# Reading the interface of a helical minibinder against a plant ClpS domain

The target was a ClpS core domain-containing adaptor protein from flowering plants, and the starting design was a 93-residue helical minibinder.

Target: MKDKRGTGSGDSYRVLLIDDTRHSEKLVAKVLPQVVPSVTPDDARKLFHESREHGMAIVIVTVKEHAEFYAQMMVRGGLRSTIEPDSSTL

Starting binder: SSEAELIRLVDDGYFYFVEAADVIRAGGDDADEIMDEAWDELQEVRAELRARARSPREREIVRRAMAFMKEALRDGYVDYKREMRRREARRRR

In silico complex, binder last:
Amino acid sequence: MKDKRGTGSGDSYRVLLIDDTRHSEKLVAKVLPQVVPSVTPDDARKLFHESREHGMAIVIVTVKEHAEFYAQMMVRGGLRSTIEPDSSTL
Amino acid sequence: SSEAELIRLVDDGYFYFVEAADVIRAGGDDADEIMDEAWDELQEVRAELRARARSPREREIVRRAMAFMKEALRDGYVDYKREMRRREARRRR
């Protein structure tokens, strides 16, 4: 876990990579590290395959305003993304 | 040396993107366009720095520098969007 704020507080959000036919392993491995500093190309390849297999993958968990920024920049880079609250009760 | 040249480019980037972030934070009707342009410039700088990095140490310097520059732009843009939300809330009162 990259964010020490933990789940269940209501102030953490998941940044999702949503599967999309326009995605490729190469595109995701290029764009995710450009957008999210903590994501390596190897991390990005794993996330791509997870999203392909399960429909989505969690890229990072962070505060809402940062999650919004990361999702926006992923979309700008050609990736499908959205955010959702990171809560064990929601 | 290649490391000294890399550090000079990193320092230029720090200054440039901190100033860009301050312009974005100040807002205005074109703040989103300025952010998009700054983001494109950031990717060009990344490509240039990566092309010059020859060792694991130099690649780590680039990784850390890019993280800082991205976070500067992120923080400027977040501040801009926060101010826009405050303005929207005032209009609805």
């Amino acid at each position: 876990m990259k964010d020490k704020r933990g789940t269940g507080s209501g102030d953490s959000y998941r940044v999702l990579l949503i599967d999309d036919t326009r995605h490729s392993e190469k595109l995701v491995a290029k764009v995710l590290p450009q957008v999210v500093p903590s994501v390596t190309p190897d991390d990005a390849r794993k996330l791509f395959h997870e999203s392909r297999e399960h429909g989505m993958a969690i890229v990072i968990v962070t505060v809402k305003e940062h999650a919004e920024f990361y999702a926006q920049m992923m979309v700008r880079g050609g990736l499908r993304s959205t955010i959702e609250p990171d809560s064990s009760t929601l | 040396s290649s490391e000294a040249e890399l550090i000079r480019l990193v320092d230029d980037g720090y200054f440039y993107f901190v100033e860009a972030a301050d312009v974005i934070r100040a807002g205005g009707d074109d703040a989103d366009e300025i952010m998009d342009e700054a983001w494109d410039e950031l990717q060009e700088v990344r490509a240039e720095l990566r092309a010059r990095a020859r060792s694991p140490r130099e690649r780590e310097i680039v990784r850390r520098a890019m993280a800082f520059m991205k976070e500067a732009l992120r923080d400027g843009y977040v501040d801009y969007k926060r101010e826009m939300r405050r303005r929207e809330a005032r209009r609805r009162r």

The binder sat on the target with its second and third helices. On helix 2, M35 and W39 lay against the target's F69, W39 also reached V35, M73 and R76, and D36 and D40 formed salt bridges with that arginine. On helix 3, K70, R74 and Y77 met the target's surface, while R82 and R85 paired with its E65 and E68.

All structures and outcomes here are unverified computational predictions, not measurements. "The template" means the best design so far, on which each new one was built.

## Design 1: D36K

In silico, the D36K variant's affinity declined relative to the template. The binder's aspartate had held the target's R76 through a salt bridge and a backbone hydrogen bond. Lysine still touched R76 but lost both, and probably paid for putting two positive charges together. The swap was dropped.

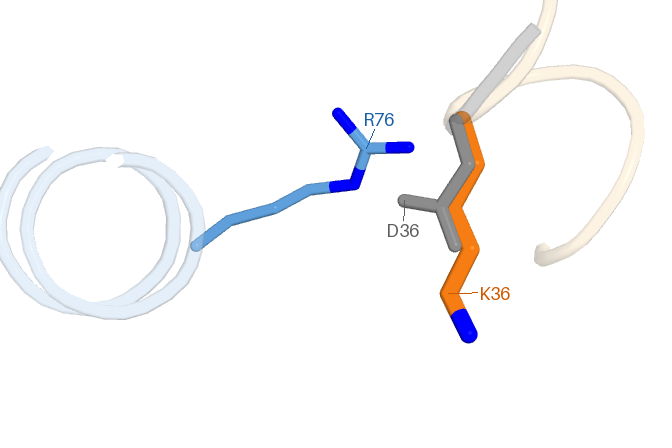
D36K beside the target's R76, with the old side chain in gray, the new one in orange and target residues in blue. These views use one predicted model apiece and draw its polar contacts as dashes; the text follows the consensus of the predictions, so the two can differ.

## Design 2: K70E

In the model, K70E made the binder far less sticky than the template. The lysine had hydrogen-bonded to the backbone of the target's P33 and Q34, whereas the variant had no reliable docking position. A carboxylate plausibly sits badly beside backbone carbonyl oxygens. Lysine stayed.

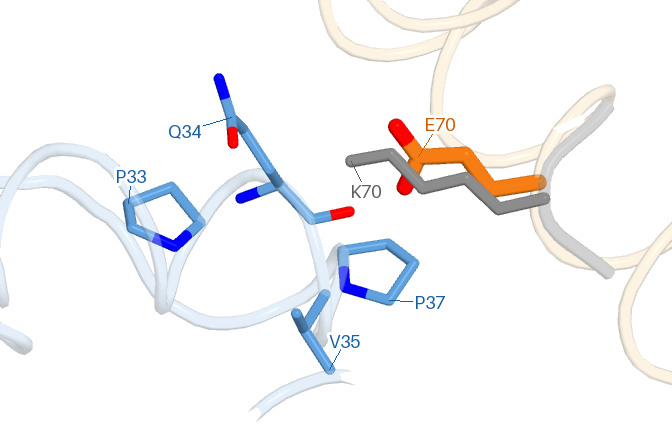
K70E with the target's P33, Q34, V35 and P37.

## Design 3: D40A + Y77F

With D40A + Y77F in place, the binder was predicted to fall far short of the template. Alanine cannot make D40's salt bridge to the target's R76, and phenylalanine lacks the hydroxyl for Y77's hydrogen bond to the target's Q72. The model could not place this variant with confidence, and either loss might be responsible. Neither swap was kept.

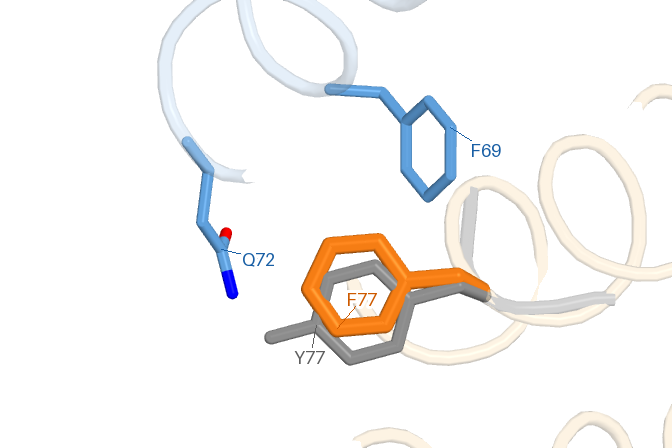
Y77F laid onto the earlier pose, with the target's F69 and Q72.

## Design 4: A38S + R46F + R57E

The computed affinity of A38S + R46F + R57E improved over the template. R46 had only grazed the target's Q34, and none of the new residues made a lasting contact. The binder's D36 even lost its packing against the target's R76, so the contacts don't explain the gain. All three swaps entered the template.

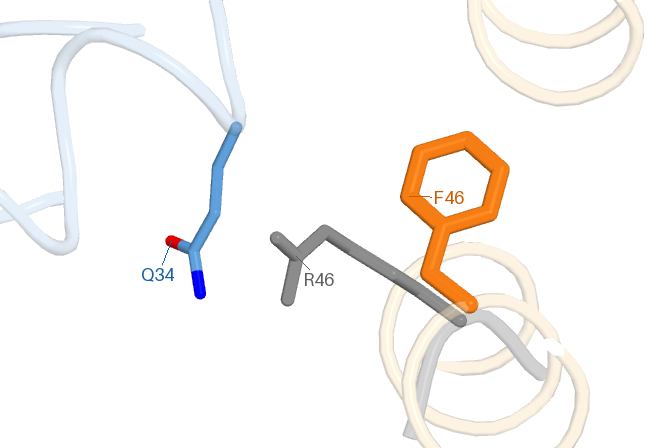
R46F near the target's Q34.

## Design 5: D36E + R82I

D36E + R82I left the modelled binder less sticky than the template. The longer glutamate kept the salt bridge to the target's R76 and packed against it, but lost the backbone hydrogen bond. Isoleucine touched the target's E65 without arginine's charge pairing. Either polar loss could have mattered, and both swaps were discarded.

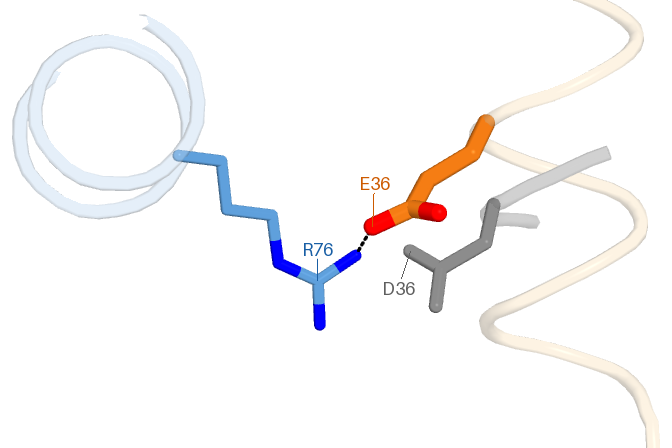
D36E beside the target's R76.

## Design 6: W39E + E71F + R74E

Carrying W39E + E71F + R74E, the binder was expected to badly underperform the template. W39 had covered the target's V35, F69 and M73, R74 had lain across its H66, F69 and Y70, and E71 had merely brushed its P37. No dependable pose emerged. Two acids facing a largely nonpolar patch are the likely trouble, though no swap was isolated. None was retained.

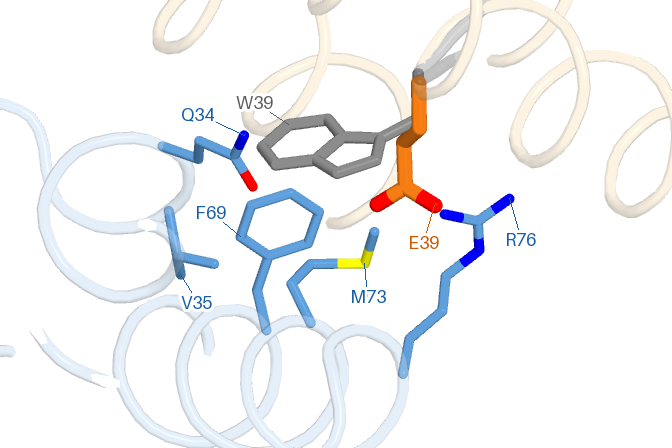
W39E laid onto the earlier pose, with the target's Q34, V35, F69, M73 and R76.

## Design 7: D75R + Y77F + R85Y

In silico, affinity dropped sharply from the template's with D75R + Y77F + R85Y. D75 had hardly reached the target's H66, but Y77 had hydrogen-bonded to its Q72, and R85 had by then paired with its E65. The swaps removed the groups behind both bonds, and docking became uncertain. Y77F also featured in design 3, which made it suspect without isolating it. The template stood.

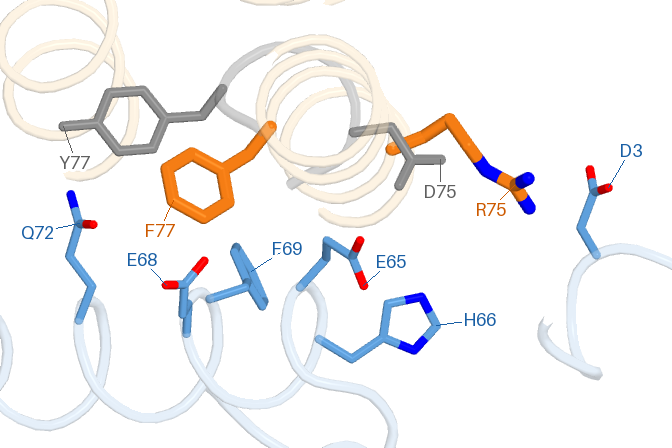
Y77F and D75R with target residues including E65, H66, F69 and Q72.

## Design 8: E19A + A65G + E71V

In the model, E19A + A65G + E71V made the binder about as sticky as the template. Binder positions 19 and 65 made no steady contact before or after, and valine gave up E71's faint touch on the target's P37. The binder's K70 gained a hydrogen bond to the target's Q34 backbone, to no evident benefit. The swaps were not adopted.

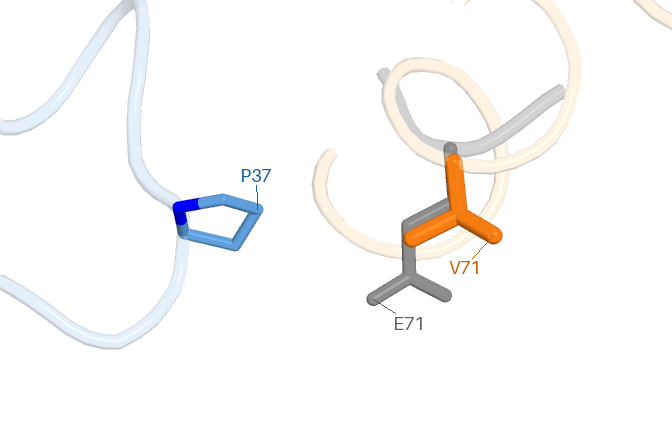
E71V near the target's P37.

## Design 9: W39Y + R82L

With W39Y + R82L, the binder was predicted to trail the template by a wide margin. Tyrosine offers less surface than tryptophan for the target's V35, F69 and M73, and leucine cannot form R82's salt bridge with its E65. Either or both could explain why no trustworthy pose was found. Both were dropped.

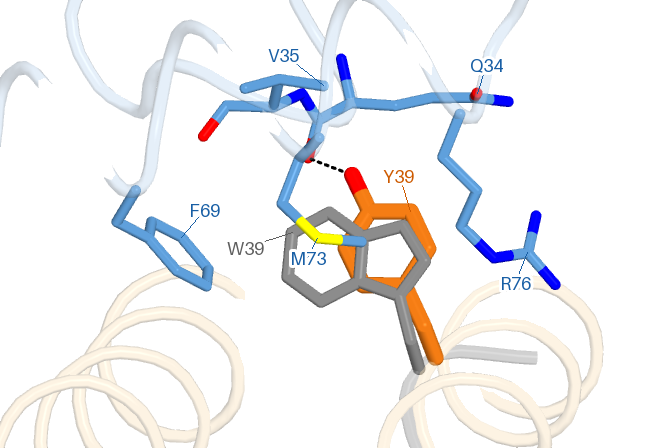
W39Y with the target's Q34, V35, F69, M73 and R76.

## Design 10: A47E + R50Q

Predicted affinity rose above the template's with A47E + R50Q. Neither old residue had a steady contact, and of the new ones only E47 skimmed the target's Q34. Elsewhere, the binder's D36 regained its packing on the target's R76 and K70 gained a hydrogen bond to the Q34 backbone, while W39 lost touch with the target's V35. These small shifts offer no clear explanation. The pair joined the template.

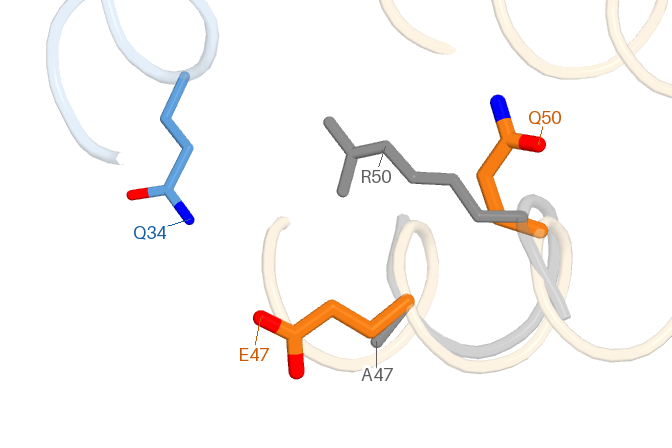
A47E and R50Q near the target's Q34.

## Design 11: R74N

R74N rendered the modelled binder much less sticky than the template. Arginine had stretched across the target's H66, F69 and Y70 and hydrogen-bonded to Y70. Asparagine is probably too short to do both jobs, and the variant could not be docked convincingly. Arginine stayed.

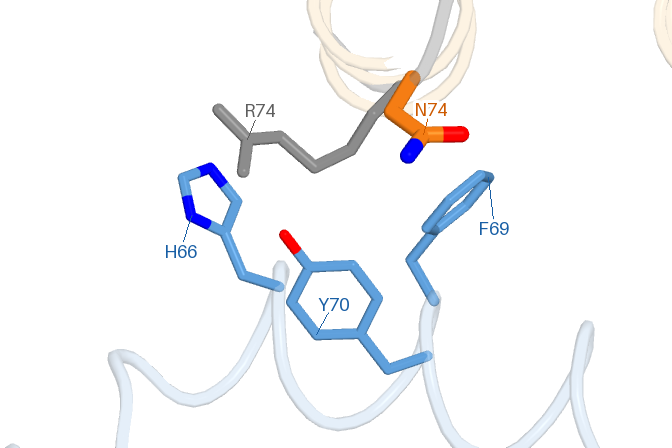
R74N laid onto the earlier pose, with the target's H66, F69 and Y70.

## Design 12: R74Y

With R74Y in place, the binder was computed to fall well below the template, again without a credible pose. Tyrosine is large and can donate a hydrogen bond, so bulk and polarity were apparently not enough. The target's H66, F69 and Y70 may need arginine's flexible reach and flat, charged tip. The swap was rejected.

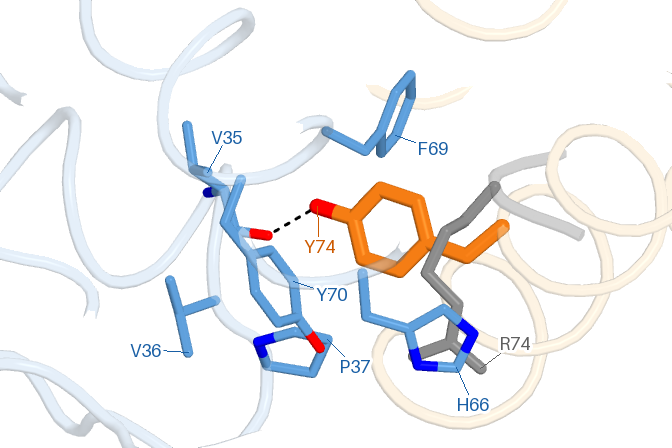
R74Y with target residues including P37, H66, F69 and Y70.

## Design 13: K70V

In silico, K70V improved affinity over the template. Valine gave up lysine's hydrogen bonds to the target's P33 and Q34 backbone but still packed against its P37. The binder's W39 gained contact with the target's V35 and R76, and F46 replaced Q43 against the target's Q34. A compact nonpolar side chain probably suits the proline and lets the helices settle. This also suggests that design 2 suffered from the added acid more than the lost bonds. K70V was carried forward.

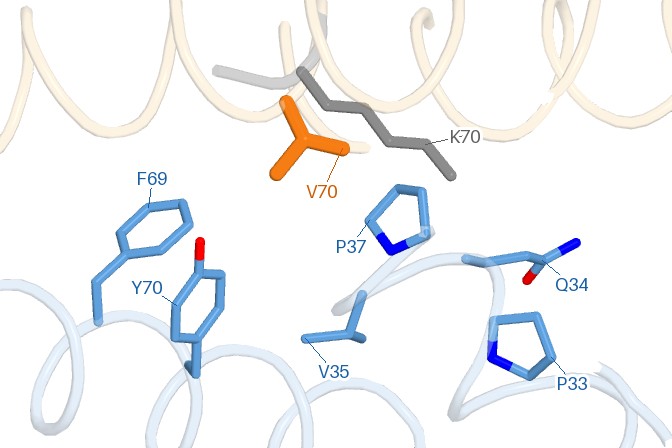
K70V with target residues including P33, Q34, V35 and P37.

## Design 14: M66Y + R74Y

M66Y + R74Y made the binder far less sticky than the template in the model. The binder's Y66 kept methionine's contact with the target's P37 and added packing and a backbone hydrogen bond at Q34. Its Y74 touched the target's F69, Y70 and M73 and bonded to the V35 backbone, but lost arginine's H66 contact and Y70 hydrogen bond.

Despite further new contacts along helix 3, the binder's D36 lost its backbone bond and packing with the target's R76, and W39 came off the target's F69. The new contacts apparently could not replace the old ones, and both swaps were dropped.

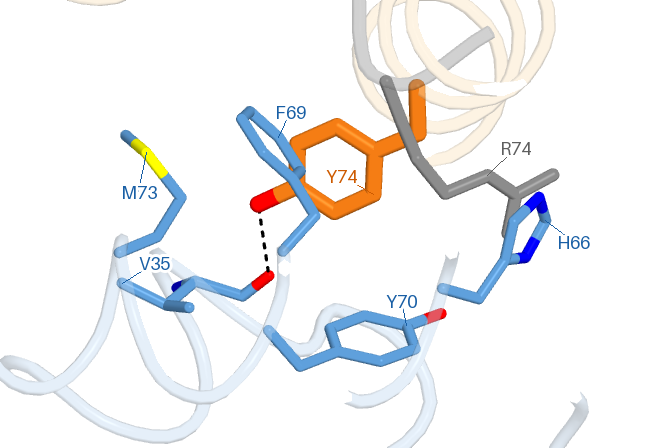
R74Y with the target's V35, H66, F69, Y70 and M73.

## Design 15: R74K + Y77R

With R74K + Y77R, the binder was expected to greatly underperform the template, and its placement was uncertain. Lysine keeps R74's charge but lacks its flat guanidinium for the target's H66, F69 and Y70. Arginine at binder position 77 removed a ring that had rested on the target's F69. The effects can't be separated, and neither swap was kept.

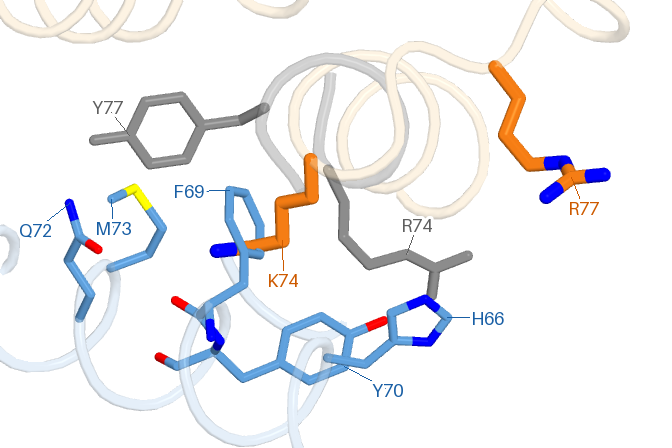
R74K and Y77R laid onto the earlier pose, with the target's H66, F69, Y70, Q72 and M73.

## Design 16: E58M + E60R

The computed affinity of E58M + E60R was on par with the template. Neither position held a steady contact before or after, which fits the neutral result, although the binder's Q43 again touched the target's Q34. The template was unchanged.

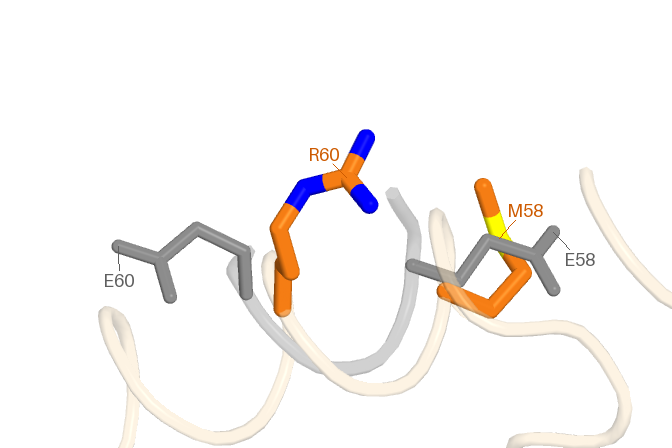
E58M and E60R, with no target residue close enough to draw.

## What this target wants from a binder

The best design was design 13, carrying A38S + R46F + A47E + R50Q + R57E + K70V. It was predicted to bind far better than the start, with a confidently modelled interface.

Final binder: SSEAELIRLVDDGYFYFVEAADVIRAGGDDADEIMDESWDELQEVFEELQARARSPEEREIVRRAMAFMVEALRDGYVDYKREMRRREARRRR

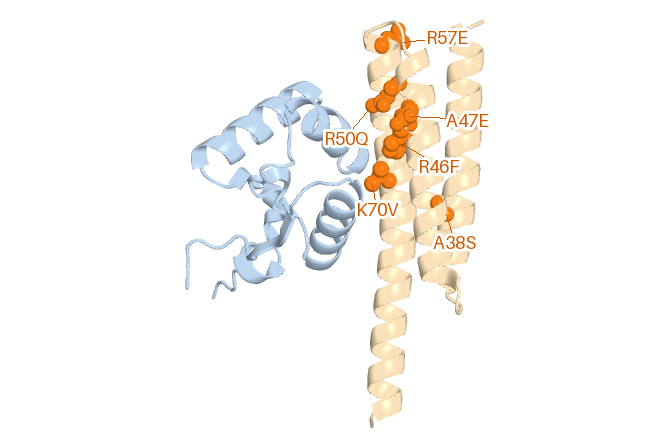
The final complex, with the target in pale blue, the binder in pale orange and side chains that differ from the start as orange spheres.

The predictions favor surrounding the target's F69 with the binder's M35, W39, R74 and Y77. Arginine at 74 had the strongest support, since asparagine and tyrosine each did far worse alone. Tryptophan at 39 and tyrosine at 77 also look worth keeping, though they were only replaced alongside other swaps.

Around that patch, the models favor complementary charges: the binder's D36 and D40 against the target's R76, and its R82 and R85 against the target's E65. Only position 36 was changed alone. Facing the target's P37, they favor nonpolar packing from the binder's M66, A67 and a compact V70.

The predictions argue against lysine at binder position 36, an acid at 70, and trading away R74 for extra contacts. Swaps with little or no target contact sometimes helped, but the interface did not reveal why.